# Nanobody design against the sporulation protein SsgA

Target, SsgA from Frankiaceae: MTIRHDCVAAELTVRLVQPGGPPLPLAARIRYEQDDPFAVTVDFHTGPDSMVTWTFARDLLRDGVDAPSGEGDVQVWPAKLGGGPVSLEVSSPSGHALFELPRQKVVAFLERTYAAVPLDTESRHFDVEAFLSTLTGLGPEG

Starting nanobody (both chains numbered sequentially, without an antibody scheme): DVQLVESGGGLVQPGGSLRLSCAASESLFRGKIMAWYRQGPGEQRELVAVISGMDVTDYADSVKGRFTISRDNAKNMVYLLMSNLRPEDTAVYYCNRSPKAPWGQGTQVTVSS

Backbone model:
Amino acid sequence: MTIRHDCVAAELTVRLVQPGGPPLPLAARIRYEQDDPFAVTVDFHTGPDSMVTWTFARDLLRDGVDAPSGEGDVQVWPAKLGGGPVSLEVSSPSGHALFELPRQKVVAFLERTYAAVPLDTESRHFDVEAFLSTLTGLGPEG
Amino acid sequence: DVQLVESGGGLVQPGGSLRLSCAASESLFRGKIMAWYRQGPGEQRELVAVISGMDVTDYADSVKGRFTISRDNAKNMVYLLMSNLRPEDTAVYYCNRSPKAPWGQGTQVTVSS
Repeated sequence: MTIRHDCVAAELTVRLVQPGGPPLPLAARIRYEQDDPFAVTVDFHTGPDSMVTWTFARDLLRDGVDAPSGEGDVQVWPAKLGGGPVSLEVSSPSGHALFELPRQKVVAFLERTYAAVPLDTESRHFDVEAFLSTLTGLGPEG
Repeated sequence: DVQLVESGGGLVQPGGSLRLSCAASESLFRGKIMAWYRQGPGEQRELVAVISGMDVTDYADSVKGRFTISRDNAKNMVYLLMSNLRPEDTAVYYCNRSPKAPWGQGTQVTVSS
């Protein structure tokens, strides 16, 4: 049994940008788990029983705070080029969306994740042999 | 091996206009975030304008209302239309998808009477 390590999380109010309409405020939660040390996850609450979840590189988010970053389904950049929120654009076969995340909360969240797992130490939290053991008979308790 | 080629710079008087162009050697731009940066004499490179994969645009406060970024996906081109140019806009201008990607040579814009 592997006891789950601390999770860094923050609650956000984000804005869904709608071309031709007013932005829609949404509740969201951004989280980082030490046992998945290269990734961050955002849960967007799109309705009472509806949530969309995106997982992407922590360093993509970090880089995107100050300059355009991203190579695919997730793109991040500083809205108003640093005078406003952090823009997060996502795409999938089912659709595309642009969210604006509050800059101060994103920066504070990232600072907390790097306090927990510093840059250049991420691989120390991912043990390939331990991972393979969970697949062959010593997996985490369900 | 993807190269970005900036062009359209030159010498212009204050109040003038220029259109910068950015071409890629491969089909790079469709659905991708692209940006223009500039670097003035003795200054660090700064972000000037962004166009997202959904064609949403953003600008630095210093150029807002004067500069317009656009793209033509069919031609694999990104543009920066600069109007009402000022001496402080003098810089080498670069396009790129991110600061970590290889930079082109840039195109010099000089605003001087």

All structures and effects on binding described here were computed by a model, and none was measured.

## CDR2 and the surface around the target's Trp77

Design 1 put isoleucine in place of Asp58 in CDR2 and threonine in place of Ser98 in CDR3. Predicted affinity decreased sharply from that of the starting nanobody, which remained the running best. Asp58 had hydrogen-bonded to the target's Trp77 and Lys80 backbone, whereas isoleucine only packed against its Ala79 and Leu81. Thr98 gained packing on the target's Pro68 and Ser69, but this may not have offset the lost polar contacts.

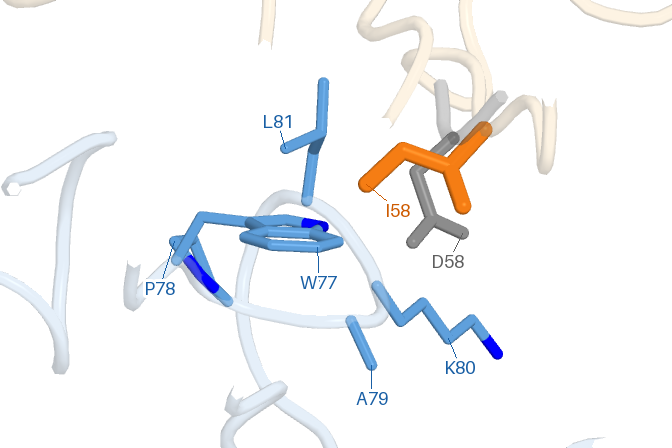
Isoleucine in place of Asp58 near target Trp77 and Ala79 to Leu81, with the old side chain gray, the new one orange and target residues blue. Only one of the repeated predictions is pictured each time, with dashes for its possible hydrogen bonds; a bond that most other predictions lack is treated as absent in the text.

Design 2, with lysine in place of Ser52 in CDR2 and arginine in place of Pro99 in CDR3, was strongly disfavored by the calculation. Ser52 had rested on the target's Trp77 and hydrogen-bonded to its Glu89, while Pro99 had touched its Ala67. The long, charged replacements may not have fitted, but the model could not place this binder reliably, so the cause was uncertain.

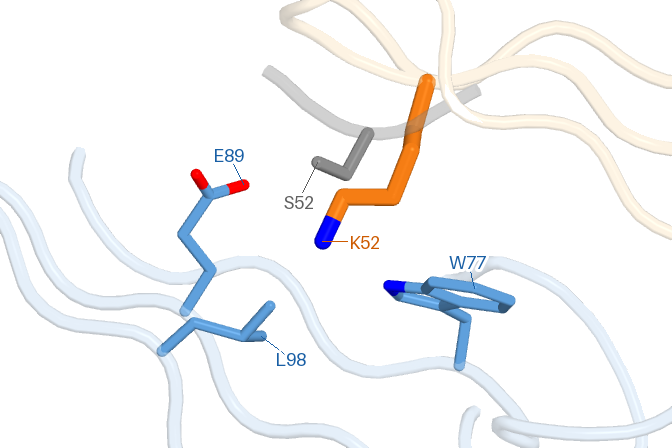
Lysine in place of Ser52, with target Trp77, Glu89 and Leu98.

## CDR1 and the target's segment from Pro68 to Trp77

Design 3 introduced arginine in place of Ile33 in CDR1 and threonine in place of Asp58. The pair was predicted to stabilize the complex, and this became the running best. Arginine kept isoleucine's packing on the target's Pro68, Gln75 and Trp77 and added hydrogen bonds to the backbone of its Ser69, Gly70 and Val76. A long side chain ending in several hydrogen-bond donors is well suited to both tasks. Thr58 bonded to the target's Ala79 backbone, and the binder's Lys32 gained a salt bridge to target Asp73.

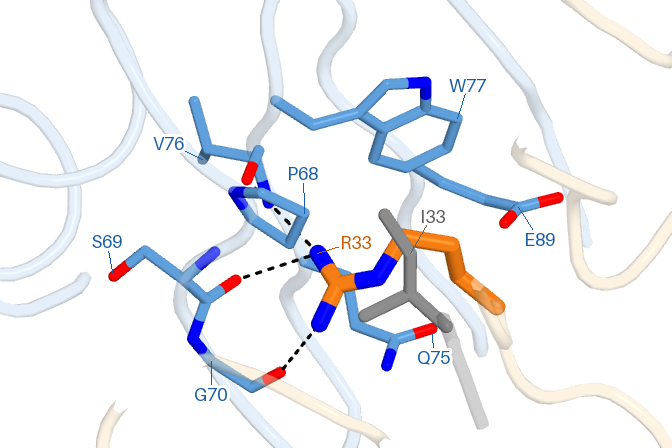
Arginine in place of Ile33, with target Pro68 to Gly70 and Gln75 to Trp77.

Design 4 had valine in place of Arg33 and glycine in place of Asp55 in CDR2, and predicted affinity fell steeply. Valine still packed on the target's Pro68, Gln75 and Trp77 but could not supply arginine's side-chain hydrogen bonds. Binder position 55 made no lasting contact in either form, which pointed to position 33, although glycine could also have loosened CDR2.

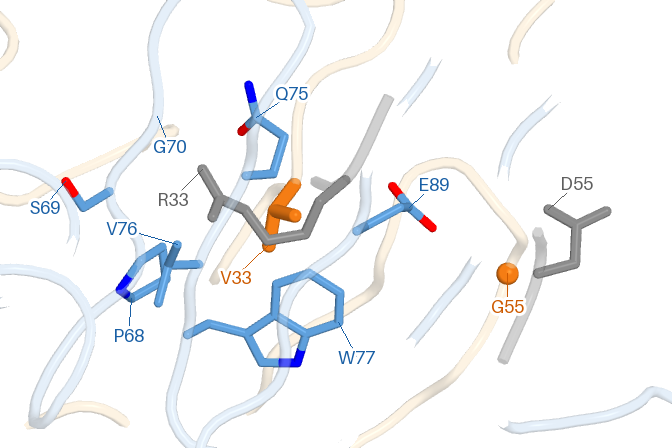
Valine in place of Arg33 and glycine in place of Asp55, with target Pro68, Gln75 and Trp77.

Design 5 combined valine in place of Arg33 with aspartate in place of Thr58. It was predicted to destabilize the complex greatly. Aspartate recovered its bond to the target's Lys80 backbone, giving up the one to Ala79, but position 33 was left with packing alone. The binder's Lys32 also lost its salt bridge.

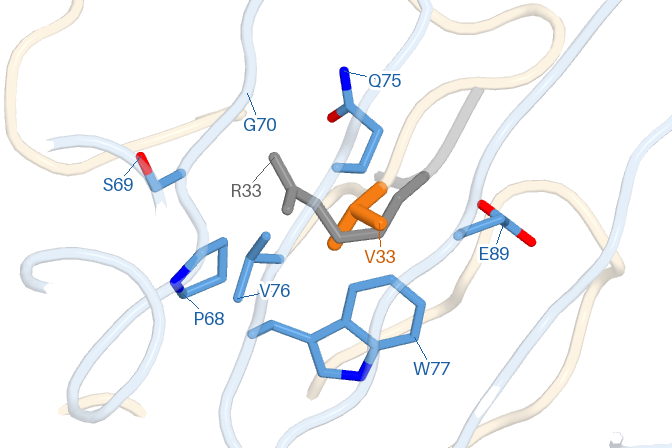
Valine in place of Arg33, with target Pro68 to Gly70 and Gln75 to Trp77.

Design 6 placed threonine in place of Arg33 and tyrosine in place of Ser98. The calculation disfavored it heavily. In the running best, Ser98 hydrogen-bonded to the target's Glu71. Threonine was probably too short to do arginine's work and tyrosine perhaps too bulky, but with no trustworthy pose these remained conjectures.

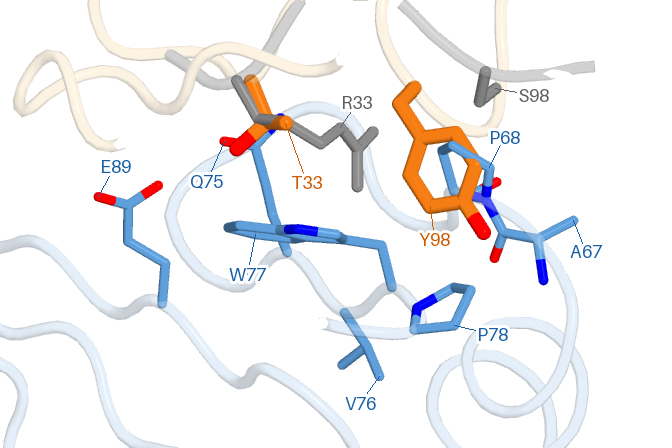
Threonine in place of Arg33 and tyrosine in place of Ser98, overlaid on the earlier design's pose near target Pro68, Gln75 and Trp77.

## CDR3, CDR2 and the target's Glu71 and Leu98

Design 7 carried threonine in place of Ser98 and serine in place of Ala101, both in CDR3. Predicted affinity increased, making it the running best. Thr98 traded serine's bond to the target's Glu71 for packing on its Pro68 and Ser69. Ser101 bonded to Glu71, which alanine had only grazed, and the binder's Arg97 formed a salt bridge to the same carboxylate. The changes seemed complementary, one covering the loop and the other pairing with its acid.

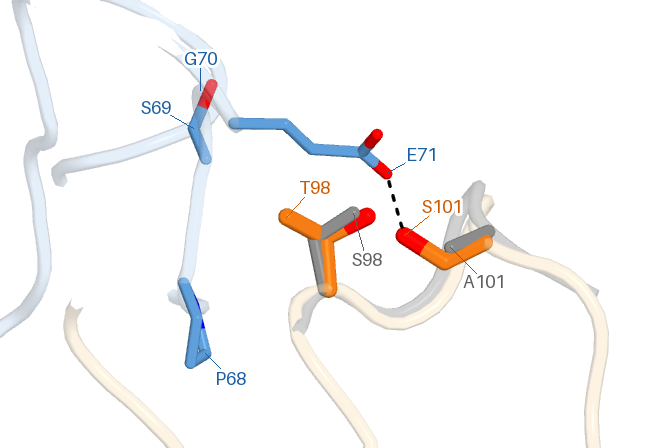
Threonine in place of Ser98 and serine in place of Ala101, with target Pro68 to Glu71.

Design 8, with alanine in place of Ser52 and proline in place of Val56 in CDR2, was disfavored by the calculation. The new residues still packed on the target's Trp77 and Leu98, respectively, though the binder's Met54 slipped off target Pro19. These contacts explained little; proline may have strained the loop.

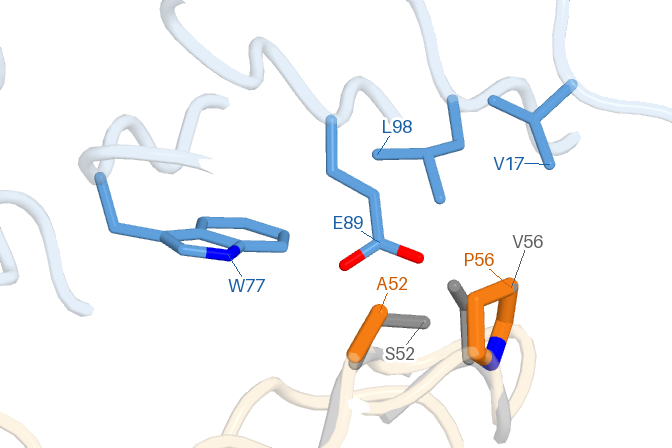
Alanine in place of Ser52 and proline in place of Val56, with target Trp77, Glu89 and Leu98.

Design 9 restored isoleucine in place of Arg33 and serine in place of Thr98, and a large decrease in predicted affinity followed. Isoleucine preserved the packing but none of the hydrogen bonds at position 33, and serine scarcely reached the target's Pro68. Both changes probably weakened the modelled hold on the same target loop.

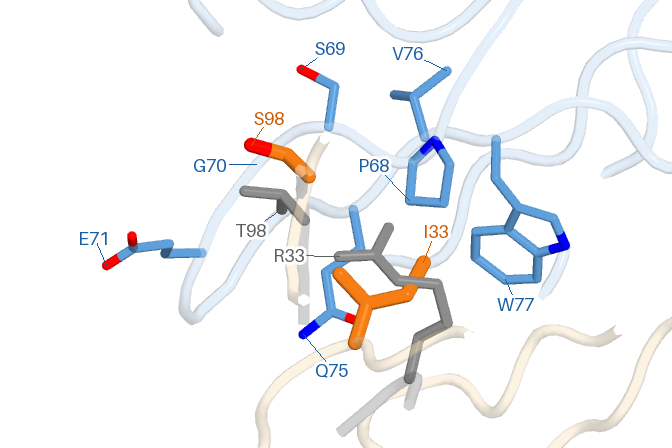
Isoleucine in place of Arg33 and serine in place of Thr98, with target Pro68 to Glu71 and Gln75 to Trp77.

## The binder loops along the target's strands

Design 10 used leucine in place of Arg33 and leucine in place of Met54 in CDR2. It was predicted to destabilize the complex severely. Leu33 merely packed on the target's Pro68 and Trp77. Leu54 covered the target's His96, Ala97 and Leu98 as methionine had, but missed its Pro19. The binder's Arg97 and Ser101 also let go of target Glu71, suggesting that the disturbance spread to CDR3.

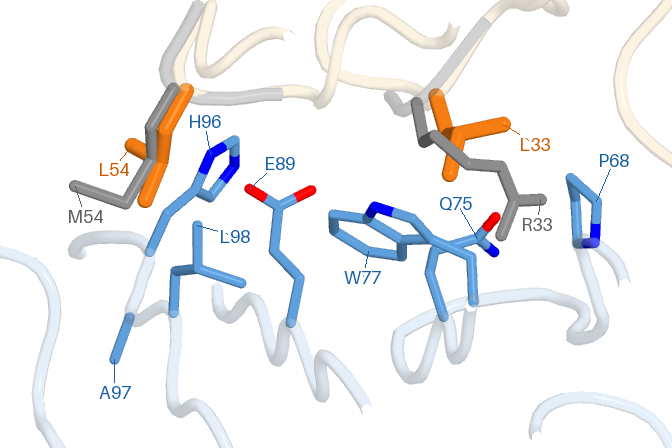
Leucine in place of both Arg33 and Met54, with target Pro68, Trp77 and His96 to Leu98.

Design 11 paired leucine in place of Arg33 with alanine in place of Ser101. Predicted affinity dropped far below that of the running best. Leucine kept the packing and the main-chain bond to the target's Gln75, but neither new side chain could donate a hydrogen bond. The links to the target's Ser69, Gly70 and Val76 backbone were lost, as was the bond from position 101 to its Glu71.

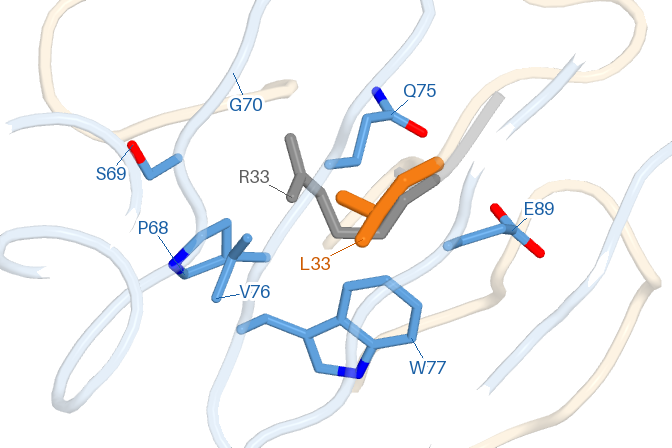
Leucine in place of Arg33, with target Pro68 to Gly70 and Gln75 to Trp77.

Design 12 put isoleucine in place of Gly31 in CDR1 and methionine in place of Tyr59 in CDR2. The calculation favored it, and it became the running best. The backbone at position 31 regained a bond to the target's Gln75 that had been lost in design 3, and the binder's Lys32 switched its hydrogen bond from target Gly72 to Ser91. Position 59 only brushed the target's Leu81, before and after. Isoleucine, being less flexible than glycine, may have steadied CDR1, but the two changes were not tested separately.

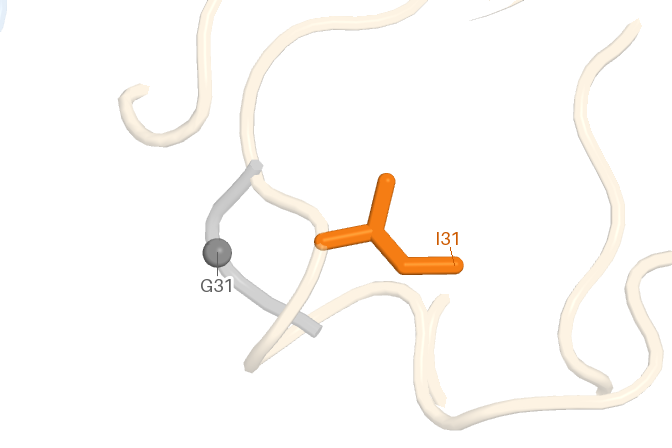
Isoleucine in place of Gly31, with the old binder overlaid on the new pose and no target residue near enough to be drawn.

## Contacts around the target's His96 and Glu71

Design 13, with leucine in place of Gly53 in CDR2 and leucine in place of Arg97 in CDR3, left predicted affinity essentially unchanged, so design 12 was retained. Leu53 kept the main-chain bond to the target's Glu89 and added packing on its His96. Leu97 still lay against target Glu71, without the salt bridge. Either that bridge mattered little or the new packing compensated.

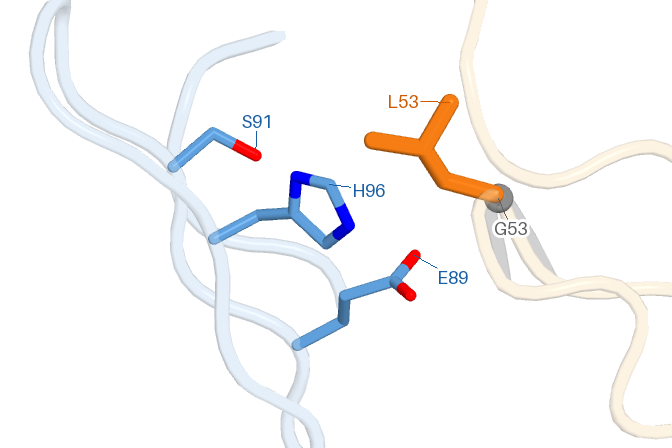
Leucine in place of Gly53, with target Glu89, Ser91 and His96.

Design 14 had lysine in place of Arg33 and histidine in place of Arg97. It was strongly disfavored by the calculation. Lysine bonded to the target's Gly70 backbone and Gln75 but missed its Ser69 and Val76, and histidine formed no salt bridge with its Glu71. Since design 13 had tolerated losing that bridge, the likelier explanation was that position 33 needed arginine's broad guanidinium group as well as a positive charge.

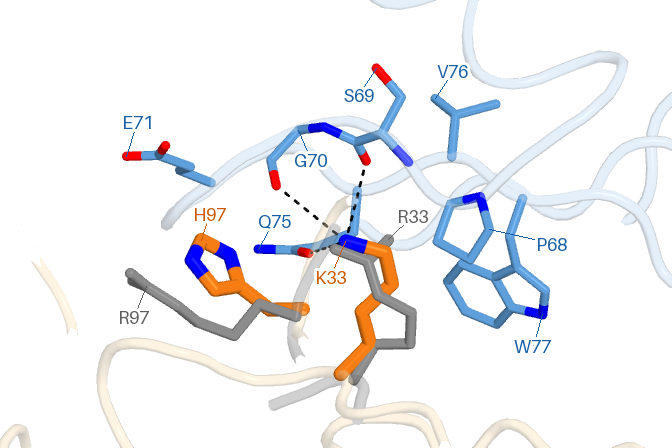
Lysine in place of Arg33 and histidine in place of Arg97, with target Pro68 to Glu71 and Gln75 to Trp77.

Design 15 introduced isoleucine in place of Gly53 and isoleucine in place of Thr98, with a roughly neutral predicted effect, and was not carried forward. Ile53 added packing on the target's Glu89 and His96, and Ile98 on its Glu71. The binder's Lys32 and Met54, however, lost their bonds to target Ser91 and Glu89, which may have canceled the gain.

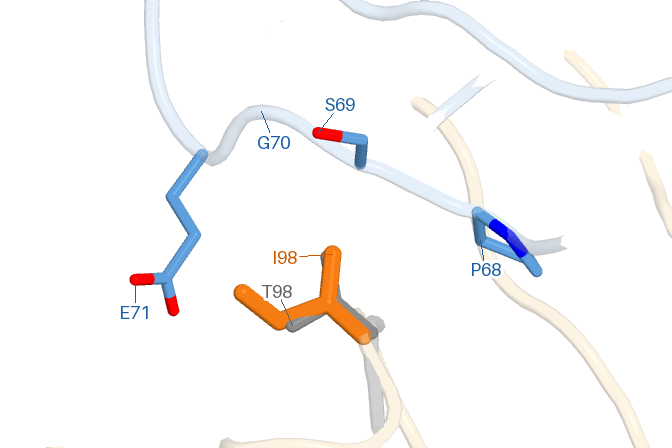
Isoleucine in place of Thr98, with target Pro68 to Glu71.

Design 16 brought lysine in place of Gly53 and aspartate in place of Met54. The calculation neither favored nor disfavored it, and the running best stood. Aspartate gave up methionine's packing on the target's Pro19, Ala97 and Leu98 but hydrogen-bonded to its His96, against which Lys53 also packed. This patch apparently accepted polar as well as nonpolar partners.

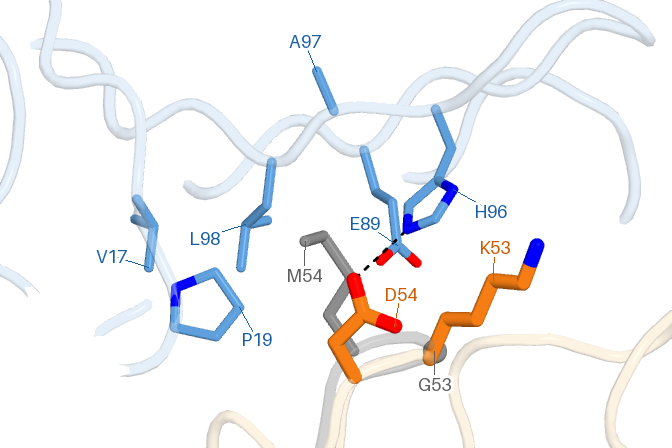
Lysine in place of Gly53 and aspartate in place of Met54, with target Pro19, Glu89 and His96 to Leu98.

Design 17, with alanine in place of Ser52 and valine in place of Thr98, was predicted to destabilize the complex. Alanine stayed on the target's Trp77, and valine kept threonine's packing while also reaching target Glu71, so the contacts offered no clear cause. Alanine at position 52 was shared with the disfavored design 8, hinting at a role for the serine hydroxyl.

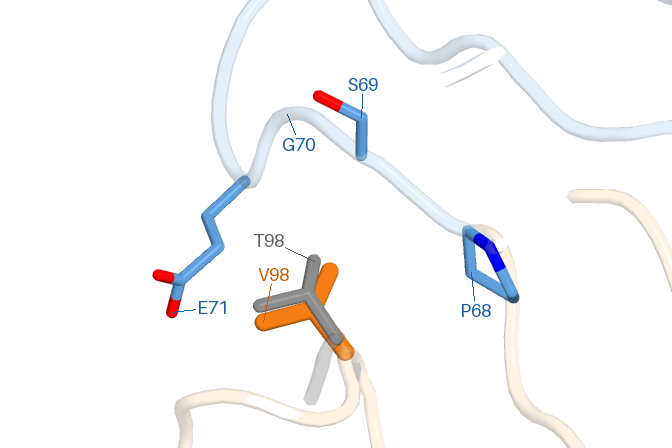
Valine in place of Thr98, with target Pro68 to Glu71.

## The interface as a whole

Design 12 was the best overall, with a confidently modelled interface and a predicted affinity far above the start. It carried the new residues Ile31, Arg33, Thr58, Met59, Thr98 and Ser101.

Its sequence: DVQLVESGGGLVQPGGSLRLSCAASESLFRIKRMAWYRQGPGEQRELVAVISGMDVTTMADSVKGRFTISRDNAKNMVYLLMSNLRPEDTAVYYCNRTPKSPWGQGTQVTVSS

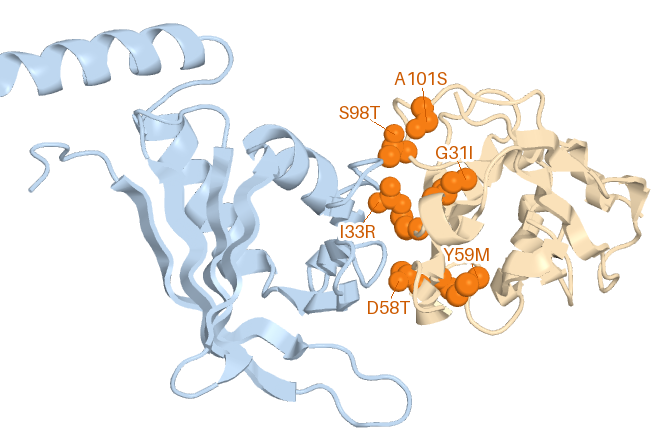
The whole final complex, with the target pale blue, the binder pale orange and side chains that differ from the start as orange spheres.

The predictions most consistently favored arginine at binder position 33, packed on the target's Pro68, Gln75 and Trp77 and bonded to the nearby backbone. Every design that replaced it fared much worse, even with lysine, although each also carried another change.

In CDR3, they favored a branched residue such as threonine at 98 over the target's Pro68 and Ser69, together with serine at 101 facing its Glu71. In CDR2, they favored keeping serine at 52 against target Trp77 and a small hydrogen-bonding residue at 58 beside the target's Ala79 to Leu81 loop. Ile31 and Met59 were favored as a pair, while binder positions 53, 54 and 97 appeared more permissive.

The calculations argued against replacing these hydrogen-bonding side chains at 33, 52 and 58 with nonpolar ones and, less certainly, against proline at 56, tyrosine at 98 and long basic residues at 52 and 99. Extra packing alone brought no predicted gain when hydrogen bonds were lost with it.